Engineer: The target is a head-tail adaptor from Rhodobacterales: MKSPLLNRLLTLEAPTRAEDGAGGATLGWTPLGAHWAELRSTSAREGVAGGVEASAVTHRATLRWAPFDAPSRPTAQQRFREGRRVFDILGVTEADPRNAHLHVWLREGAPL

The starting binder is an antibody Fv, numbered sequentially along each chain: VH: EVQLQQSGTVLARPGASVKMSCEASGYTFTYYDMHWLKKRPGQGLEWIGTIYAYDGDTSYNQRFKGKAKLTAVTSTSTAYMELSSLTNEDSAVYYCTRFSDKYFASNGLAYWGQGTTLTVSS VL: DIQMTQTTSSLSASLGDRVTISCRASQDIDNLLTWYQQKPDGTVKLLIYYASFLASGVPSRFSGSGSGTDYSLTISNLEQEDVANYFCQQQYSRTLTFGGGTKLEIK

Predicted complex (target, then binder):
Amino acid sequence: MKSPLLNRLLTLEAPTRAEDGAGGATLGWTPLGAHWAELRSTSAREGVAGGVEASAVTHRATLRWAPFDAPSRPTAQQRFREGRRVFDILGVTEADPRNAHLHVWLREGAPL
Amino acid sequence: EVQLQQSGTVLARPGASVKMSCEASGYTFTYYDMHWLKKRPGQGLEWIGTIYAYDGDTSYNQRFKGKAKLTAVTSTSTAYMELSSLTNEDSAVYYCTRFSDKYFASNGLAYWGQGTTLTVSS
Amino acid sequence: DIQMTQTTSSLSASLGDRVTISCRASQDIDNLLTWYQQKPDGTVKLLIYYASFLASGVPSRFSGSGSGTDYSLTISNLEQEDVANYFCQQQYSRTLTFGGGTKLEIK
């Protein structure tokens, strides 16, 4: 079993809603904390037939396992950020049967 | 309650080696990283390295590679730092510290040992 | 390495004052900035993490602000127990680096 190289610091953010004083709300992101992670790019992906979409850049993050109810456990409603790079969370899977690590599947969005 | 108890003051000669300890209690030792810091008078703290007690994985400040060696013994919940080839520049107070949160690295160093003073003199 | 600079090494103020301690990083650290208090007896307390989040048990008269390269710790309504050394630390890099500290005295 190979240990991941946890050398990237990814900030976990949750969406937040704030009143804007004009009767609406703004969507923002609140940092929850940061994880040391291994970040590996997967292949860039093209859009569907018939349209041209910017290639989707996907990644797999590996981080230390956290229980389902821990504040640090990533969810698909959250995102990761590394500086100006933003990573939408597509899903979270168990990396191995011993619950040592998690895989977090990411799509890179537009930079901030 | 989380406690980090460090070993006592060390007097050493140049060229020697020293091994100091940090005994942890009040938490599951293998769940957290242990960080080691150096404080010299009139200078800010320097990070020496980090050990993950679960598997012994280490990460070092490049300036301390070859100078410091971090180990951990899970059965006694004790982290160790060995400093080798001592010089006057190694005279300092050394701290072991742990982050506040098991899973988040960003939440700061909440638990500190009392420090071990090392004096290197001829 | 990311250098952390606290240009003010010592500061004197009166009880009840508001003081601001500055910390500057040599590059953008994305709010990954922590403030610590070290009392004269050597004990260290975590005050603020992620630039502005108040650590558990820390009085609300402490606050953190800033972004990018420039960060501040503000202490309102100074009390005698606030006599301490205050230092910042960045965690943007795996190599943790610390400011040199600002000693606060009550005159």
């Amino acid at each position: 079993m190979k240990s991941p190289l946890l050398n990237r610091l990814l900030t976990l953010e949750a969406p937040t809603r704030a009143e804007d004083g004009a009767g609406g709300a703004t969507l923002g992101w609140t940092p929850l904390g940061a994880h040391w992670a291994e970040l590996r790019s997967t292949s860039a992906r093209e859009g569907v037939a018939g349209g041209v979409e910017a290639s989707a850049v996907t990644h797999r993050a590996t981080l230390r396992w956290a229980p389902f109810d821990a504040p640090s456990r990533p969810t698909a409603q959250q995102r990761f950020r590394e500086g100006r790079r933003v990573f939408d969370i597509l899903g979270v899977t168990e990396a191995d049967p011993r619950n040592a690590h998690l895989h977090v599947w990411l799509r890179e969005g537009a930079p901030l | 309650e989380v406690q980090l108890q460090q070993s006592g003051t060390v007097l050493a000669r140049p060229g020697a080696s020293v091994k100091m300890s940090c005994e942890a209690s009040g938490y599951t030792f293998t769940y957290y990283d242990m960080h080691w810091l150096k404080k010299r008078p009139g200078q800010g703290l320097e990070w020496i390295g980090t050990i993950y007690a679960y598997d012994g994985d280490t990460s070092y400040n490049q300036r301390f590679k070859g100078k410091a060696k971090l180990t951990a013994v899970t059965s006694t919940s004790t982290a160790y730092m060995e400093l080798s080839s001592l010089t006057n520049e190694d005279s300092a107070v050394y701290y072991c510290t742990r982050f506040s949160d098991k899973y988040f690295a960003s939440n700061g160093l909440a638990y500190w040992g009392q420090g071990t003073t090392l004096t290197v003199s001829s | 390495d990311i250098q952390m600079t606290q240009t003010t090494s010592s500061l004197s103020a009166s009880l009840g004052d508001r003081v601001t301690i500055s910390c500057r990083a040599s590059q953008d650290i994305d709010n990954l900035l922590t403030w610590y208090q070290q009392k004269p007896d050597g004990t260290v307390k975590l005050l603020i993490y992620y630039a502005s989040f108040l650590a558990s048990g820390v009085p609300s008269r402490f606050s953190g602000s800033g972004s990018g390269t420039d960060y501040s710790l503000t202490i309102s309504n100074l009390e005698q127990e606030d006599v301490a050394n205050y230092f910042c630390q960045q965690q943007y890099s795996r190599t943790l680096t610390f400011g040199g500290g600002t000693k606060l005295e009550i005159k």

Where does it sit?

Analyst: Heavy CDR-H3 lies against the target's strand from L32 to W36 and a loop carrying A66, P67, P71 and S72. Heavy D33 forms a salt bridge with target R64, while the light chain reaches target L6, L9, P31, W36 and R81. All structures and effects here are a model's predictions, plausible but never verified by measurement.

Engineer: Should light Y92R be avoided?

Analyst: No, it boosts predicted binding. In CDR-L3, the tyrosine only grazes target L9, while arginine also brushes W36. Its long, flexible chain may suit that aromatic neighbor, though such faint contacts explain little. This mutant becomes the working design.

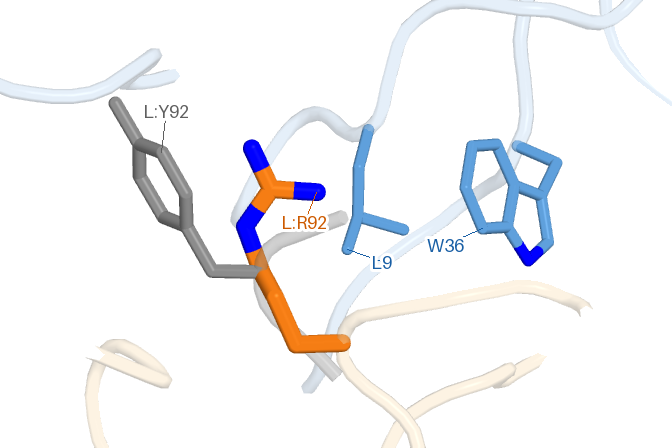
Light Y92R near target L9 and W36, with the old side chain gray, the new one orange and target residues blue. Only one of the repeated predictions is pictured each time, with dashes for its possible hydrogen bonds; a bond that most other predictions lack is treated as absent in the text.

Engineer: Is binding better after heavy S106L, or not?

Analyst: It's predicted to be worse. This CDR-H3 serine nestles against target G33 and A34, hydrogen-bonding to the A34 backbone. Leucine reaches target H35 and S72 but loses that bond, and heavy A105 leaves target W36. Extra bulk seems a poor substitute for the hydroxyl, so serine stays.

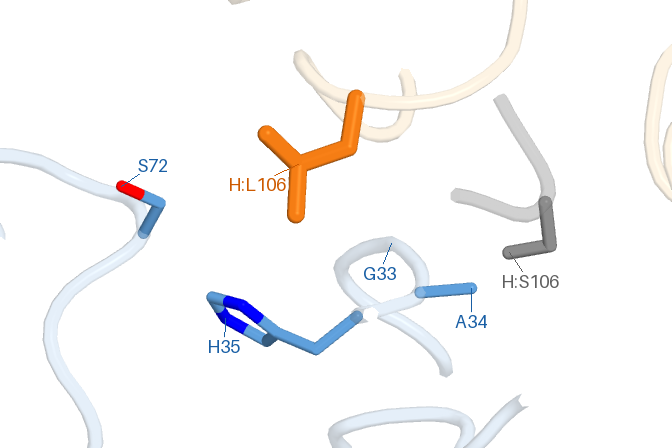
Heavy S106L with target G33, A34, H35 and S72, the old binder overlaid on the new pose.

Engineer: Is binding preserved, improved, or reduced following light R94L?

Analyst: Reduced, in the model. The CDR-L3 arginine rests on target W36 and hydrogen-bonds to the backbone of target L6. Leucine keeps the packing, but its side chain cannot hydrogen-bond, which probably accounts for the drop.

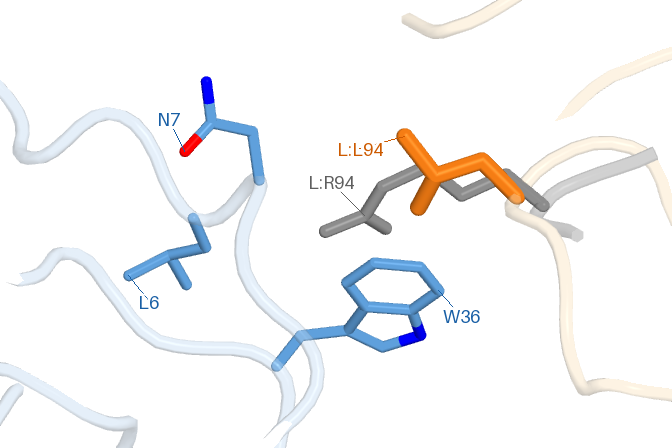
Light R94L beside target L6, N7 and W36.

Engineer: Does binding survive light S93T intact?

Analyst: Yes, it's expected to be about the same. Both residues merely skim target W36 from CDR-L3, so the added methyl apparently offers little. Light L32 loses its packing against target L9, and the swap isn't kept.

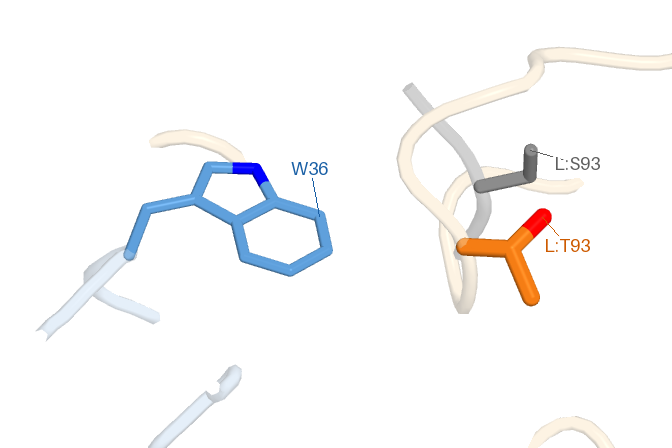
Light S93T next to target W36.

Engineer: Will heavy Y52R with light R94Y let the binder engage the target more strongly?

Analyst: No, far less strongly, by prediction. In CDR-H2, heavy Y52 lies against target R64, whereas arginine moves to W65, perhaps repelled by the like charge. Light Y94 holds neither target L6 nor W36. The pose shifts, breaking the salt bridge between light D30 and target R81. Either swap could be responsible, and both are dropped.

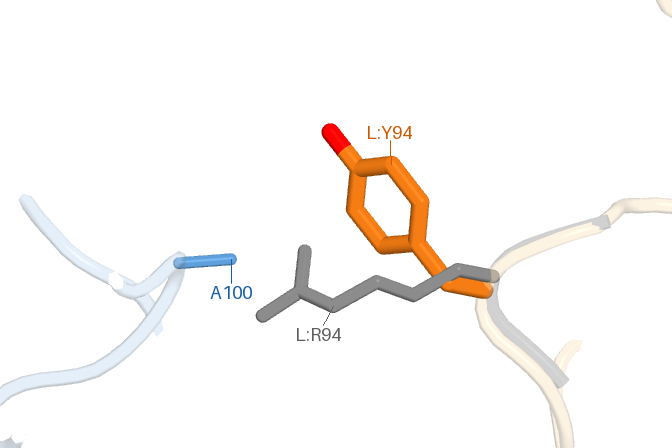
Light R94Y with target A100, the old binder overlaid on the new pose.

Engineer: Should heavy K102P together with light R94Q be avoided?

Analyst: No, computed binding improves. In CDR-H3, the lysine hardly reaches target W65, while proline settles against P71 and may stiffen the binder's loop. Glutamine preserves arginine's bond to target L6 and its contact with W36. Heavy Y103 gives up its packing on the target loop, but heavy Y31 meets target W65, and heavy Y52 and Y54 bond to the target backbone at A100 and R98 respectively. Neither swap can take sole credit, and both enter the working design.

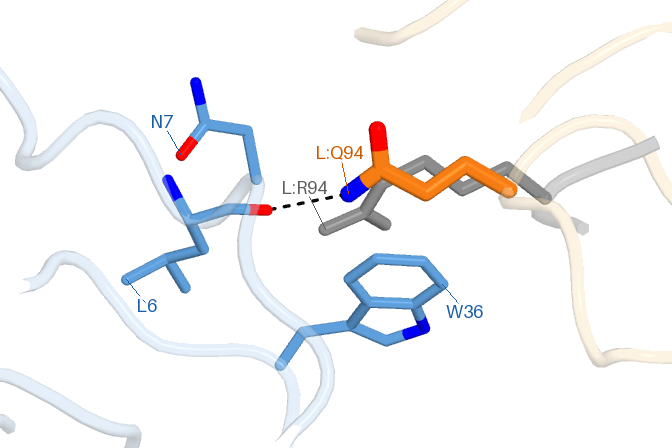
Light R94Q beside target L6, N7 and W36.

Engineer: Is binding better after heavy S106Y, or not?

Analyst: Far worse, the model says. Tyrosine touches only target G33, and the A34 bond disappears, as it does with leucine. Farther away, heavy Y31, Y52 and Y54 lose contacts too. Both larger residues suggest that this spot needs something small that can bond to the strand.

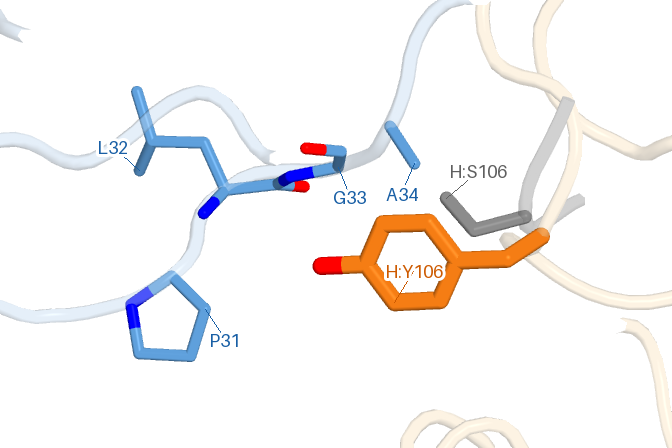
Heavy S106Y against target P31, L32, G33 and A34.

Engineer: Is binding preserved, improved, or reduced following light F53L plus light S93D?

Analyst: It's predicted to be reduced. In CDR-L2, leucine sits more snugly on target P31 than phenylalanine does, but the aspartate loses serine's faint touch on target W36. The pose moves, and although heavy Y103 gains contacts, heavy Y52 leaves target R64 and A100. The local gain may not repay that rearrangement, so neither swap stays.

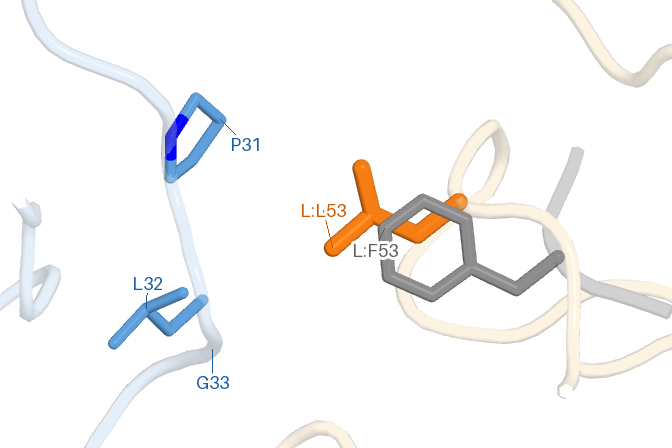
Light F53L near target P31, L32 and G33.

Engineer: Does binding survive heavy Y52R and light S93R intact?

Analyst: No, modelled binding weakens. Heavy position 52 lets go of target R64 and A100, light position 93 leaves target W36, and neither arginine finds a steady partner. The pose shifts, and heavy D33 loses its salt bridge with target R64. Charge repulsion would fit both mutants containing heavy Y52R, but neither isolates it.

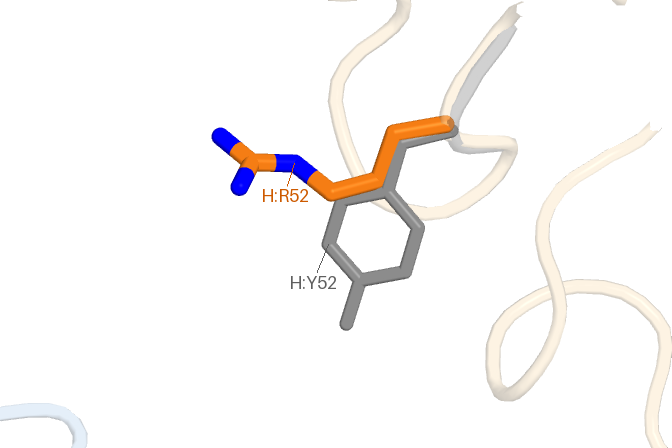
Heavy Y52R, the old binder overlaid on the new pose, with no target residue close enough to show.

Engineer: Will heavy P102I let the binder engage the target more strongly?

Analyst: No, the prediction is much weaker binding. Isoleucine trades proline's contact with target P71 for A66, P67, A70 and S72. However, heavy Y103 loses its backbone bond to target S72, and heavy Y52 its bond to target A100. Proline's grip on the loop's shape probably matters more than broader packing, so it remains.

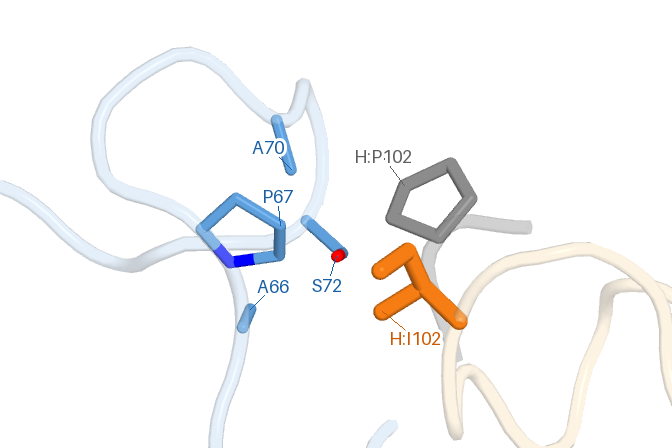
Heavy P102I among target A66, P67, A70 and S72, the old binder overlaid on the new pose.

Engineer: Should heavy Y52W with light F53V be avoided?

Analyst: Not necessarily; the pair is predicted to be neutral. Tryptophan still covers target R64, and replaces the bond to A100 with packing on A100 and H101. Valine loses a marginal touch on target P31. Another aromatic seems acceptable beside target R64, though the swaps could offset each other. The working design is unchanged.

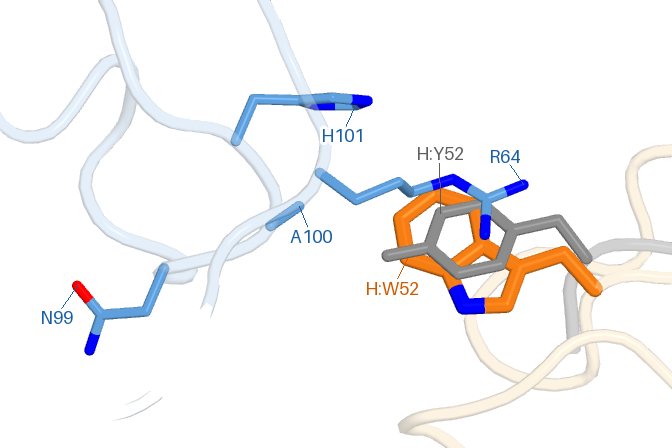
Heavy Y52W with target R64, N99, A100 and H101.

Engineer: Is binding better after heavy Y31G and light L32I, or not?

Analyst: Not better; it's computed to be about the same. Glycine in CDR-H1 gives up the ring's contact with target W65, and heavy Y52 and Y54 each lose some hold. In CDR-L1, isoleucine fits against target L9, which leucine only grazes. The changes may cancel, and neither is kept.

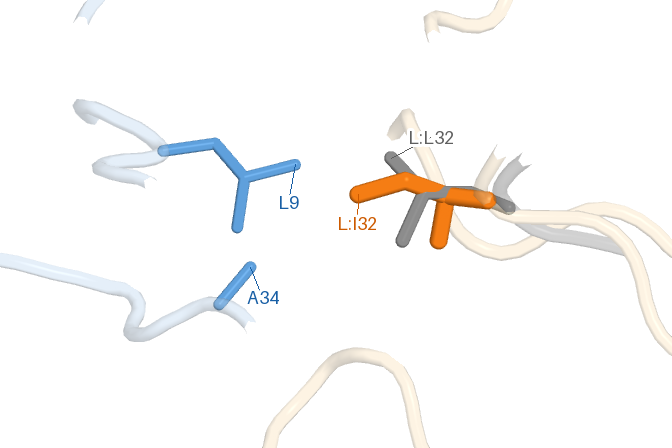
Light L32I near target L9 and A34.

Engineer: Is binding preserved, improved, or reduced following light Q91L?

Analyst: Reduced, according to the prediction. This CDR-L3 glutamine just brushes target W36, and leucine brushes both W36 and L9. Those contacts don't explain the drop. Glutamine may support the binder's own loops, and it stays.

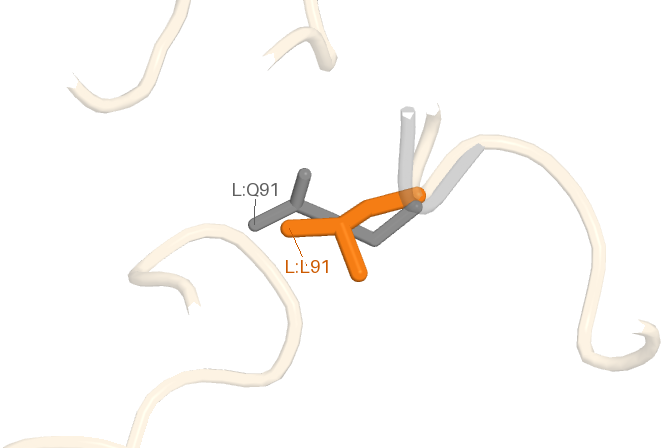
Light Q91L, with no target residue close enough to show.

Engineer: Does binding survive heavy Y103N intact?

Analyst: Yes, and it's predicted to improve. In place of the tyrosine's backbone bond to target S72, asparagine tucks against target H35 and R64 and hydrogen-bonds to the R64 backbone. Heavy D101 now bonds to target S72, and the heavy P102 backbone to target R64. The smaller polar residue seems to let CDR-H3 reseat, outweighing lost contacts with target A100 and P71. The swap is kept.

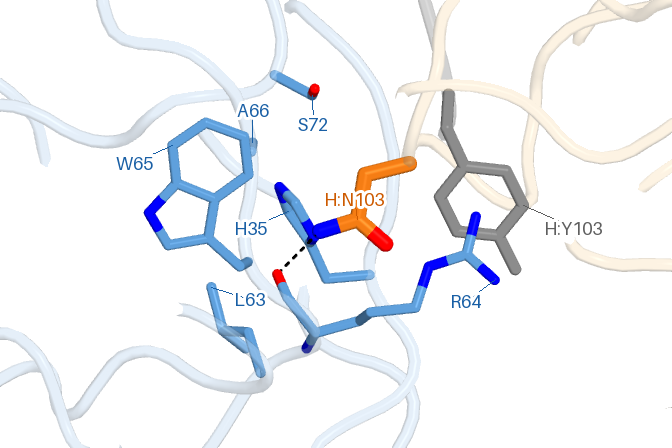
Heavy Y103N among target H35, L63, R64, W65, A66 and S72.

Engineer: Which design comes out best overall?

Analyst: That mutant, with a confidently modelled interface and far better predicted binding than the start. It carries heavy K102P and Y103N with light Y92R and R94Q: VH: EVQLQQSGTVLARPGASVKMSCEASGYTFTYYDMHWLKKRPGQGLEWIGTIYAYDGDTSYNQRFKGKAKLTAVTSTSTAYMELSSLTNEDSAVYYCTRFSDPNFASNGLAYWGQGTTLTVSS VL: DIQMTQTTSSLSASLGDRVTISCRASQDIDNLLTWYQQKPDGTVKLLIYYASFLASGVPSRFSGSGSGTDYSLTISNLEQEDVANYFCQQQRSQTLTFGGGTKLEIK

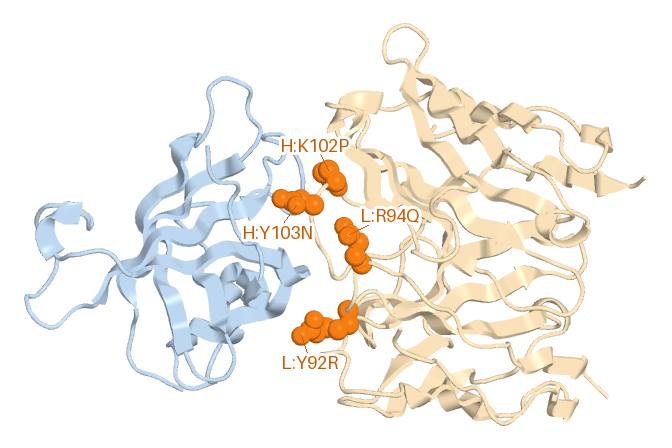
The whole final complex, with the target pale blue, the binder pale orange and side chains that differ from the start as orange spheres.

Engineer: So what does this target want from a binder?

Analyst: The predictions favor a CDR-H3 that fits closely and hydrogen-bonds to the target backbone. That means rigid proline at heavy 102, compact polar asparagine at 103 and small serine at 106. Heavy D101 holds target S72, heavy A105 pairs backbones with target A34, and heavy F104 spreads across target L12, L32 to H35, P71 and S72, though these three go unvaried. Target R64 appears to suit acidic heavy D33 and an aromatic at heavy 52.

On the light chain, the predictions favor arginine at 92 against target W36, and glutamine at 91. At light 94, arginine or glutamine able to reach target L6 looks preferable, although that bond is absent from the final model.

They argue against bulk at heavy 106, isoleucine at heavy 102, leucine at light 91 or 94 and, less certainly, arginine at heavy 52. Extra hydrophobic contact tends not to pay here when it costs a hydrogen bond to the target backbone.